Scientist: The target is a MarR family transcriptional regulator from Bacillota.

Target sequence: MQYYGHKISKTARVFSKKLNNVLSPMGLYSSQWGILMCLHYRSTLTQVQISNYLDVEAPTITRTLTRLEEMGWVIRAEGEDKRERYVSLSPQAQAKFPEWLDAAIQLEKAALRDIPEEDLATFNRILQKMNDNLNNLQLAESESEQDSAIS

Starting minibinder: GPTLEEQIAVAERAMARMSPAYRARYSAVLDEFVAHYRSGYFDTPEGRRERIRLAAELGRIEFQGAAAQARSPEEEDEAYDRADALFIMMRGR

Predicted starting complex, target first:
């Protein structure tokens, strides 16, 4: 059995590096891209919702949103509960987002070149199953978790 | 690349899966896309930018319409996948 977790992590780093190269002329970084996509599709979200959708820790989301707000790409608004702050794309970001998405998709097309559609369909099913297995994992006691991590 | 008829068929299947509240918005954007495609506007530089904008909006509405009815995170993930596929197809090259 191979270490597929390592293979996934390495490929994700390669994607992030290339996405940075694509987005940096537009003033963006790959770390910001997930948040921008999330807000584009879902319009308005709290920081907690963004953290949950991206599976990224809250402090990282907070720092990234602060940076995006400083750049003029996101805005914050109070909800009905004044302790809740909703985040959305600014009008300027909404106008630019199709360009950003197009650049990201061009990278995606390049990464998938010469891969048969049947193989991509199988790959998608494998990823979904792996995610399901990990998301349904009940964490064992620390000793059992340590034994699992050794394998 | 796909013909206009193939693109319309995919877009109409997407519309059938979304809630009625989103169908009117989606149909209006699709009508604009088809009109520009048929007129040849998408062959101009300004038209290409507009094609990408309309494709992104179609994907956004499809996601929102499907997500409003989703009963699980898996159904939301499927909605994301379809929205991305729709954008890739409709943006062209």
């Amino acid at each position: 059995m191979q270490y597929y977790g390592h293979k996934i992590s390495k490929t994700a780093r390669v994607f992030s590096k290339k996405l940075n190269n694509v987005l940096s002329p537009m003033g963006l970084y790959s770390s910001q891209w997930g948040i921008l996509m999330c807000l584009h599709y879902r319009s308005t979200l709290t920081q907690v919702q963004i953290s949950n959708y991206l599976d990224v820790e809250a402090p990282t989301i907070t720092r990234t949103l602060t940076r995006l707000e400083e750049m003029g790409w996101v805005i914050r608004a109070e909800g009905e509960d004044k302790r809740e702050r909703y985040v959305s794309l600014s009008p300027q970001a909404q106008a630019k987002f199709p360009e950003w998405l197009d650049a990201a998709i061009q990278l995606e097309k390049a990464a998938l070149r010469d891969i048969p559609e049947e193989d991509l369909a199988t790959f998608n099913r494998i990823l979904q199953k792996m995610n399901d297995n990990l998301n349904n994992l009940q964490l064992a006691e620390s000793e059992s978790e340590q034994d699992s991590a050794i394998s | 690349g796909p013909t206009l008829e193939e693109q319309i068929a995919v877009a109409e299947r997407a519309m059938a899966r979304m809630s009625p509240a989103y169908r009117a918005r989606y149909s209006a954007v699709l009508d604009e896309f088809v009109a520009h495609y048929r007129s040849g506007y998408f062959d101009t530089p300004e038209g290409r930018r507009e094609r990408i904008r309309l494709a992104a909006e179609l994907g956004r509405i499809e996601f929102q319409g499907a997500a409003a009815q989703a009963r699980s995170p898996e159904e939301e993930d499927e909605a994301y996948d379809r929205a991305d596929a729709l954008f890739i197809m409709m943006r062209g090259r």

Every structure and binding outcome here is predicted rather than measured.

The first trial is I52H/E76M. The binder's Ile52 rests against the target's Pro98 and Asp102, and its Glu76 forms a salt bridge with target Arg42. What happens?

Colleague: The variant is predicted to bind far more weakly, with no reliable placement on the target. Losing either the nonpolar contact or the charge pair could be responsible. The start remains the working design.

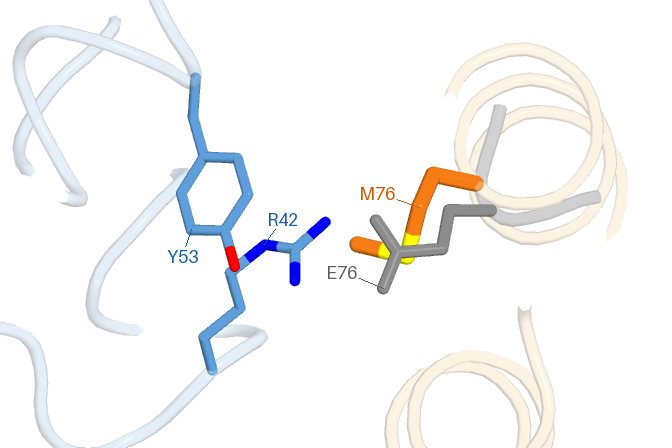
E76M, overlaid on the earlier pose, has the old side chain in gray, the new one in orange, and target Arg42 and Tyr53 in blue. Here and below, any dashes link polar atoms that lie close in one sampled model; the text follows the consensus of the predictions, so the two can differ.

Scientist: What about F63V/E76D? Binder Phe63 lies against target Tyr41 and Arg42, the same arginine that Glu76 pairs with.

Colleague: Predicted binding is much weaker, and no convincing complex forms. Valine stays nonpolar and aspartate stays negative, but both are shorter, so either may fail to reach its partner.

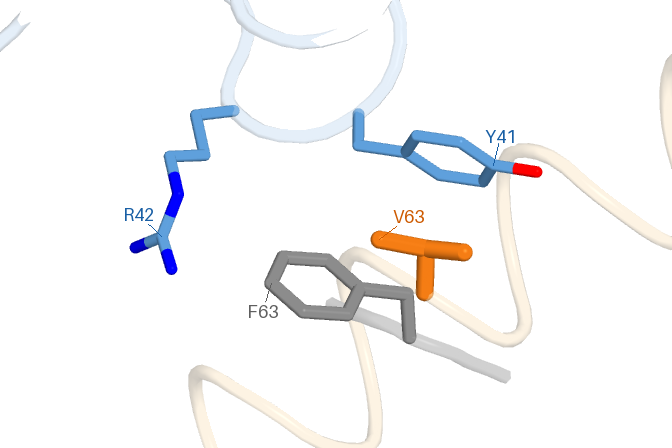
F63V is superimposed on the earlier pose beside target Tyr41 and Arg42.

Scientist: How does I52L fare, changing only the isoleucine that touches target Pro98 and Asp102?

Colleague: It is predicted to bind more tightly and becomes the working design. Leu52 sits against target Glu99 and Asp102, while binder Arg60 gains contact with target Tyr41. Leucine is the same size as isoleucine but branches farther from the backbone, which may fit this surface better and generally suits a helix.

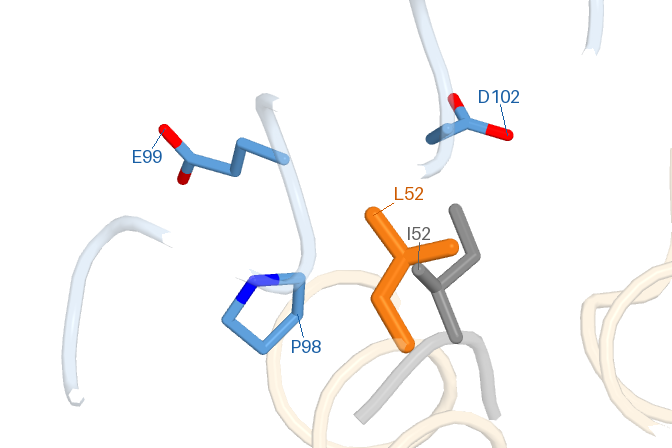
I52L is shown with target Pro98, Glu99 and Asp102.

Scientist: Take A56L/F63R/Y80Q. In the binder's third helix, Ala56 touches target Pro98 and Phe63 meets Tyr41 and Arg42. In its fourth, Tyr80 leans on target Tyr41 and hydrogen-bonds to Arg42.

Colleague: This one is predicted to bind far more weakly, without a clear binding position, so it is set aside. Removing the aromatic rings around target Tyr41 is a plausible cause, though leucine might also crowd Pro98.

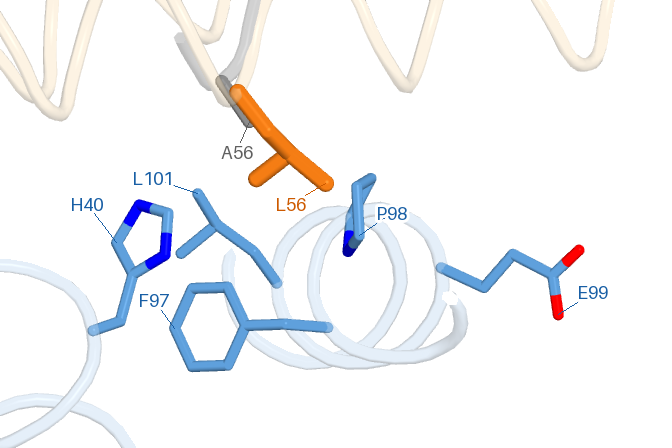
A56L is laid onto the earlier pose near target His40, Pro98 and Leu101.

Scientist: And R60H/F63M? Binder Arg60 hydrogen-bonds to the target's His40 backbone and Ser43, and touches His40 and Tyr41. Phe63 adjoins Tyr41 and Arg42.

Colleague: Modelled binding weakens sharply, and the arrangement of the chains is uncertain. Histidine may not reach the target backbone, and methionine lacks phenylalanine's flat face. Their effects can't be separated here.

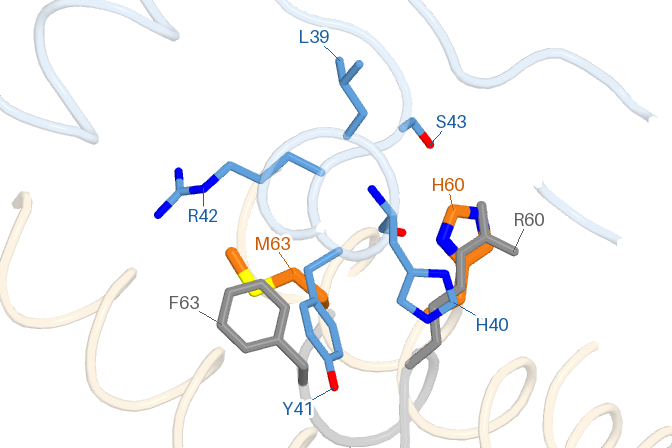
R60H/F63M appears alongside the target stretch from Leu39 to Ser43.

Scientist: L52N/Y80D replaces the leucine against target Glu99 and Asp102, and the tyrosine against target Tyr41 and Arg42. What is the result?

Colleague: It is predicted to bind much more weakly, with no dependable docking. Both substitutions put short polar groups where a nonpolar chain or ring provided contact, so lost packing is a reasonable guess. The working design still carries only I52L.

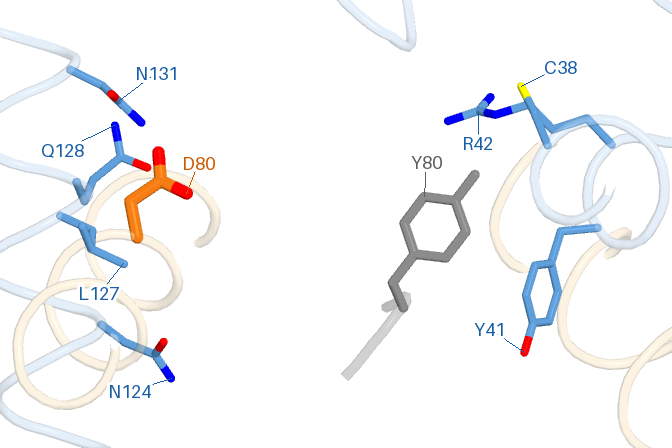
Y80D is overlaid on the earlier pose, with target residues including Cys38, Tyr41 and Arg42.

Scientist: Binder Arg91 makes a salt bridge with target Asp102 but also sits near the positive Lys109. What does R91D do?

Colleague: Predicted binding is about the same, and the substitution isn't kept. Asp91 now lies near the like charge of Asp102. The salt bridge and the unfavorable approach to Lys109 both disappear, so the changes may offset each other, or charge here may matter little.

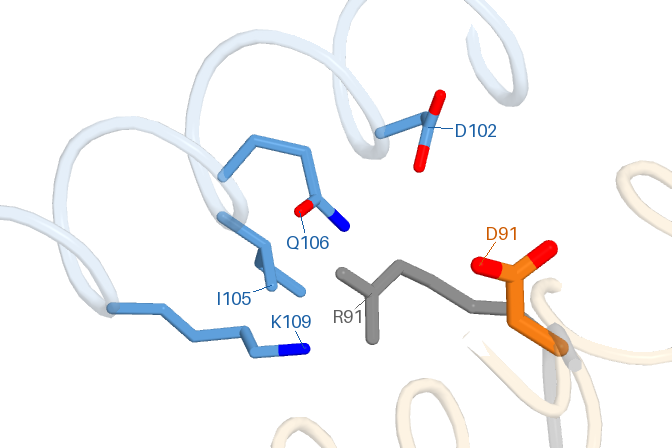
R91D is drawn with target Asp102, Ile105, Gln106 and Lys109.

Scientist: Binder Ala83, on the fourth helix, touches target Tyr41. How about A83D?

Colleague: With that single substitution, the design is predicted to bind far more weakly and has no well-defined place on the target. Aspartate probably brings extra bulk and a charge into a snug spot beside the ring, where giving up its water would be costly. Ala83 stays.

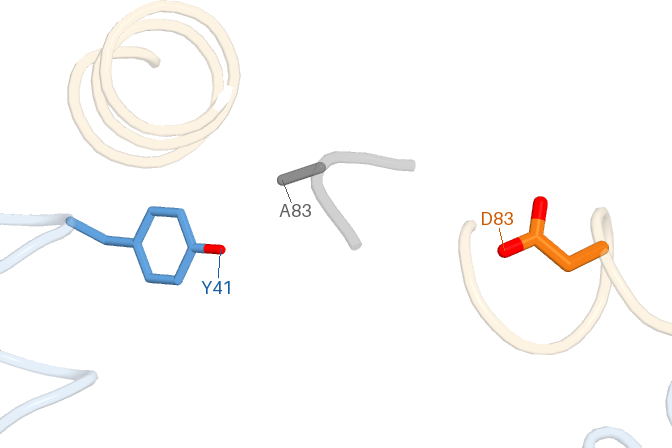
A83D is superimposed on the earlier pose next to target Tyr41.

Scientist: Consider A56L/F63L, at the alanine on target Pro98 and the phenylalanine on target Tyr41 and Arg42.

Colleague: Much weaker binding is predicted, and the model gives no trustworthy contacts. Both positions remain hydrophobic, which suggests that shape matters: leucine could be too large at 56, a poor replacement for a ring at 63, or both.

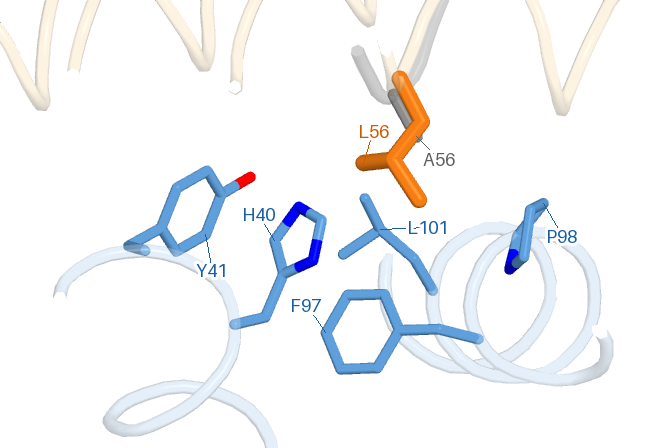
A56L is shown among target residues including His40, Phe97 and Pro98.

Scientist: What comes of E76W/A83W/R91I? Those binder residues pair with target Arg42, touch Tyr41, and pair with Asp102 near Lys109, respectively.

Colleague: The variant is predicted to bind far more weakly, with no settled complex. Since position 91 tolerates aspartate, suspicion falls more on the tryptophans, one removing a salt bridge and the other filling a space that may only fit something small.

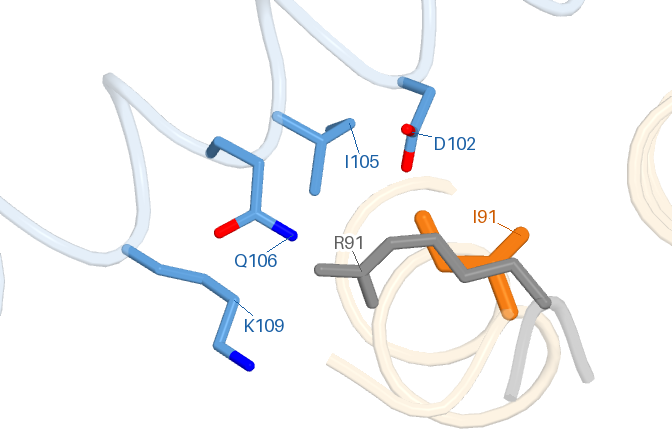
R91I is laid onto the earlier pose near target Asp102, Ile105 and Lys109.

Scientist: F63Y/E76R/R91Y alters the ring on target Tyr41 and Arg42, along with the binder's salt bridges to Arg42 and Asp102. How does it compare?

Colleague: Binding is predicted to be far weaker, and the binder's position is unresolved. Arginine at 76 would face the target's Arg42, turning attraction into repulsion. That is a likely contributor, although neither tyrosine can be cleared.

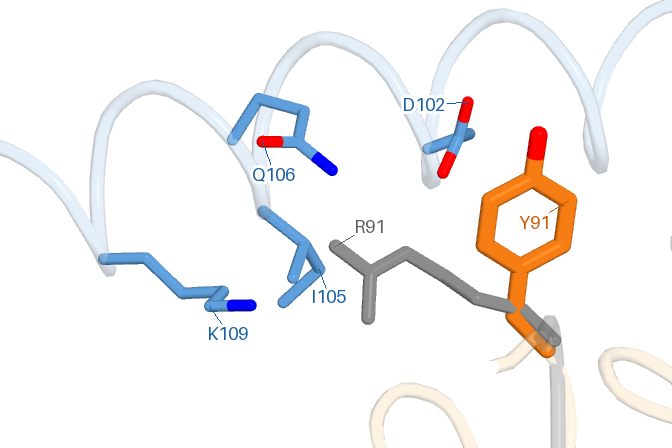
R91Y is overlaid on the earlier pose beside target Asp102, Ile105 and Lys109.

Scientist: What about F33H/L86T? Neither Phe33, in the binder's second helix, nor Leu86, in its fourth, touches the target consistently.

Colleague: This variant is predicted to bind more tightly, so both substitutions join I52L in the working design. His33 and Thr86 make no lasting contact with the target either, so the contacts don't explain the gain.

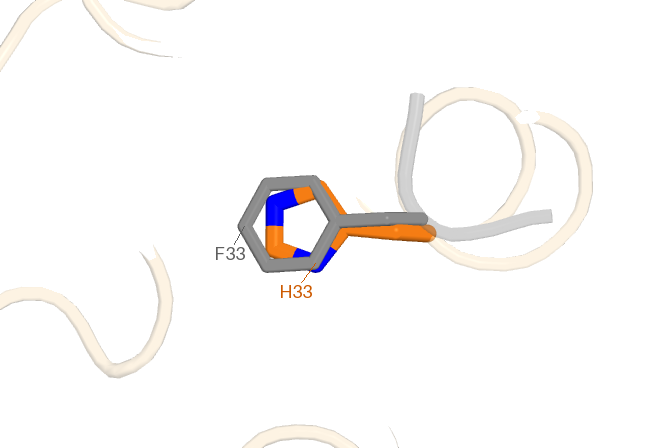
F33H is shown with no target residue near enough to draw.

Scientist: Then comes G59W/F63W. Binder Gly59 only grazes target Tyr41, while Phe63 rests on Tyr41 and Arg42.

Colleague: It is predicted to bind much more weakly than the new working design, and no credible fit emerges. Two bulky rings a helical turn apart may overfill the space around Tyr41 and hold the binder away.

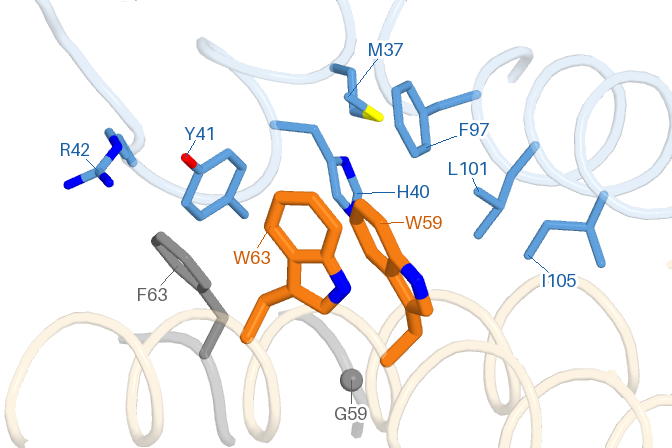
G59W/F63W is drawn with target residues including Met37, Tyr41 and Arg42.

Scientist: Binder Glu74 touches target Gln128 and lies close to the similarly charged Asp132. What does E74T change?

Colleague: Predicted binding is essentially unchanged, so Glu74 stays. Thr74 hydrogen-bonds to Gln128, and the like-charge pairing is gone. That this makes so little difference suggests the position contributes little.

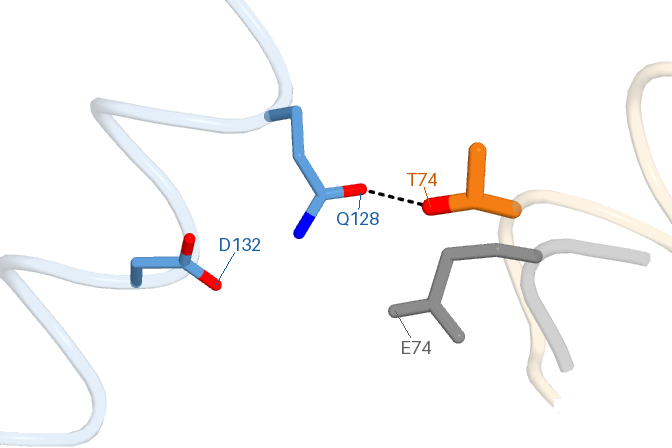
E74T appears with target Gln128 and Asp132.

Scientist: And F63A/Y80I/F87P? Binder Phe63 and Tyr80 both meet target Tyr41 and Arg42, and Phe87 lies across target Leu101, Asp102 and Ile105.

Colleague: The prediction is for far weaker binding, with no reliable bound structure. Three aromatic side chains go at once, and proline may also distort the fourth helix. Any of these could account for it.

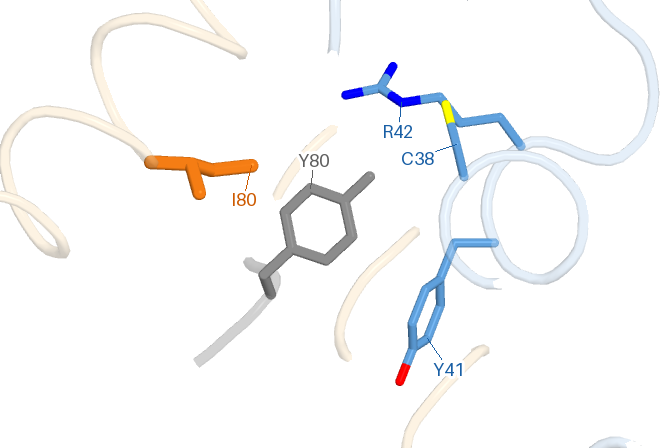
Y80I is superimposed on the earlier pose with target Cys38, Tyr41 and Arg42.

Scientist: How does L52R/E76W/F87K do? On the target, Leu52 contacts Glu99 and Asp102, Glu76 pairs with Arg42, and Phe87 covers Leu101, Asp102 and Ile105.

Colleague: It is predicted to bind far more weakly, and its placement is uncertain. Positive side chains might seem suited to the nearby target acids, but any attraction apparently fails to make up for lost nonpolar packing, the lost salt bridge, or both.

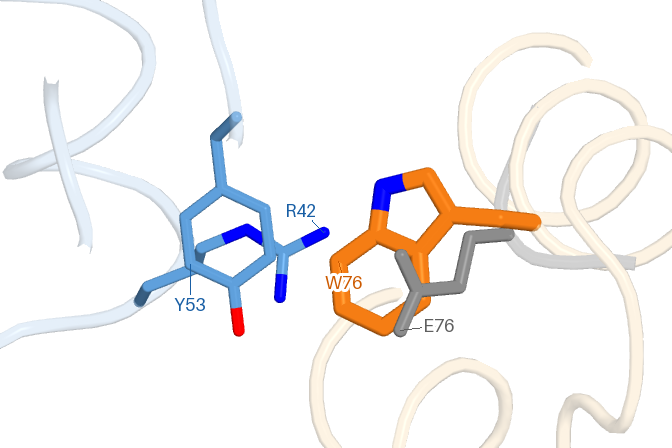
E76W is laid onto the earlier pose near target Arg42 and Tyr53.

Scientist: Consider R60Q/Y80F/D84M. Binder Arg60 hydrogen-bonds to the target's His40 backbone and Ser43 while touching His40 and Tyr41. Tyr80 rests on Tyr41 and hydrogen-bonds to Arg42. Binder Asp84 hydrogen-bonds to Tyr41 and touches target Ile105.

Colleague: This variant is predicted to bind more tightly, and all three substitutions enter the working design. Gln60 keeps the backbone hydrogen bond and contact with His40. Phe80 lies against target Met37 and Tyr41, and Met84 reaches Met37, Tyr41, Leu101 and Ile105. The other hydrogen bonds you list are lost, as are contacts from binder Arg53, Glu74 and Ala83 to target Pro98, Gln128 and Tyr41, respectively. A more continuous hydrophobic patch probably outweighs those losses, though no single substitution can take the credit.

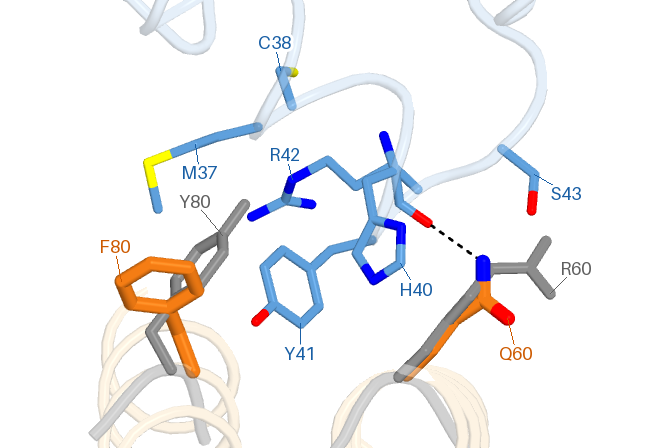
R60Q/Y80F is shown with target residues including Met37, His40, Tyr41 and Arg42.

Scientist: Which design ranks highest overall?

Colleague: The one carrying F33H/I52L/R60Q/Y80F/D84M/L86T. It is predicted to bind far more tightly than the start, with a confidently modelled interface.

Final sequence: GPTLEEQIAVAERAMARMSPAYRARYSAVLDEHVAHYRSGYFDTPEGRRERLRLAAELGQIEFQGAAAQARSPEEEDEAFDRAMATFIMMRGR

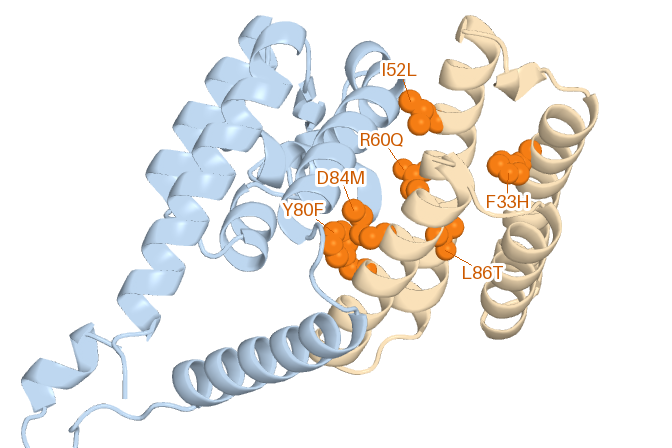
The whole final complex has the target in pale blue, the binder in pale orange, and side chains that differ from the start as orange spheres.

Scientist: So what does this target want from a binder?

Colleague: The predictions favor a fitted nonpolar surface over target Met37, Tyr41, Leu101 and Ile105, supplied by binder phenylalanines at 63, 80 and 87 and methionine at 84. Near target Pro98, they favor leucine at 52, with a small alanine retained at 56.

Polar contacts border that surface. Binder Gln60 and Gln64 hydrogen-bond to the target backbone at His40 and Tyr41, Glu76 offers a long acidic side chain to target Arg42, and binder Arg48 and Arg91 pair with target Asp102. Positions 74 and 91 each tolerate the single substitution tried, while the benefit of His33 with Thr86 remains unexplained.

The clearest thing to avoid is aspartate at 83. The predictions also disfavor variants that replace Phe63 or Glu76, enlarge 56 or 59, make 52 polar, or remove the ring at 80 or 87. Those substitutions all come in combinations, so the case against each one is less certain.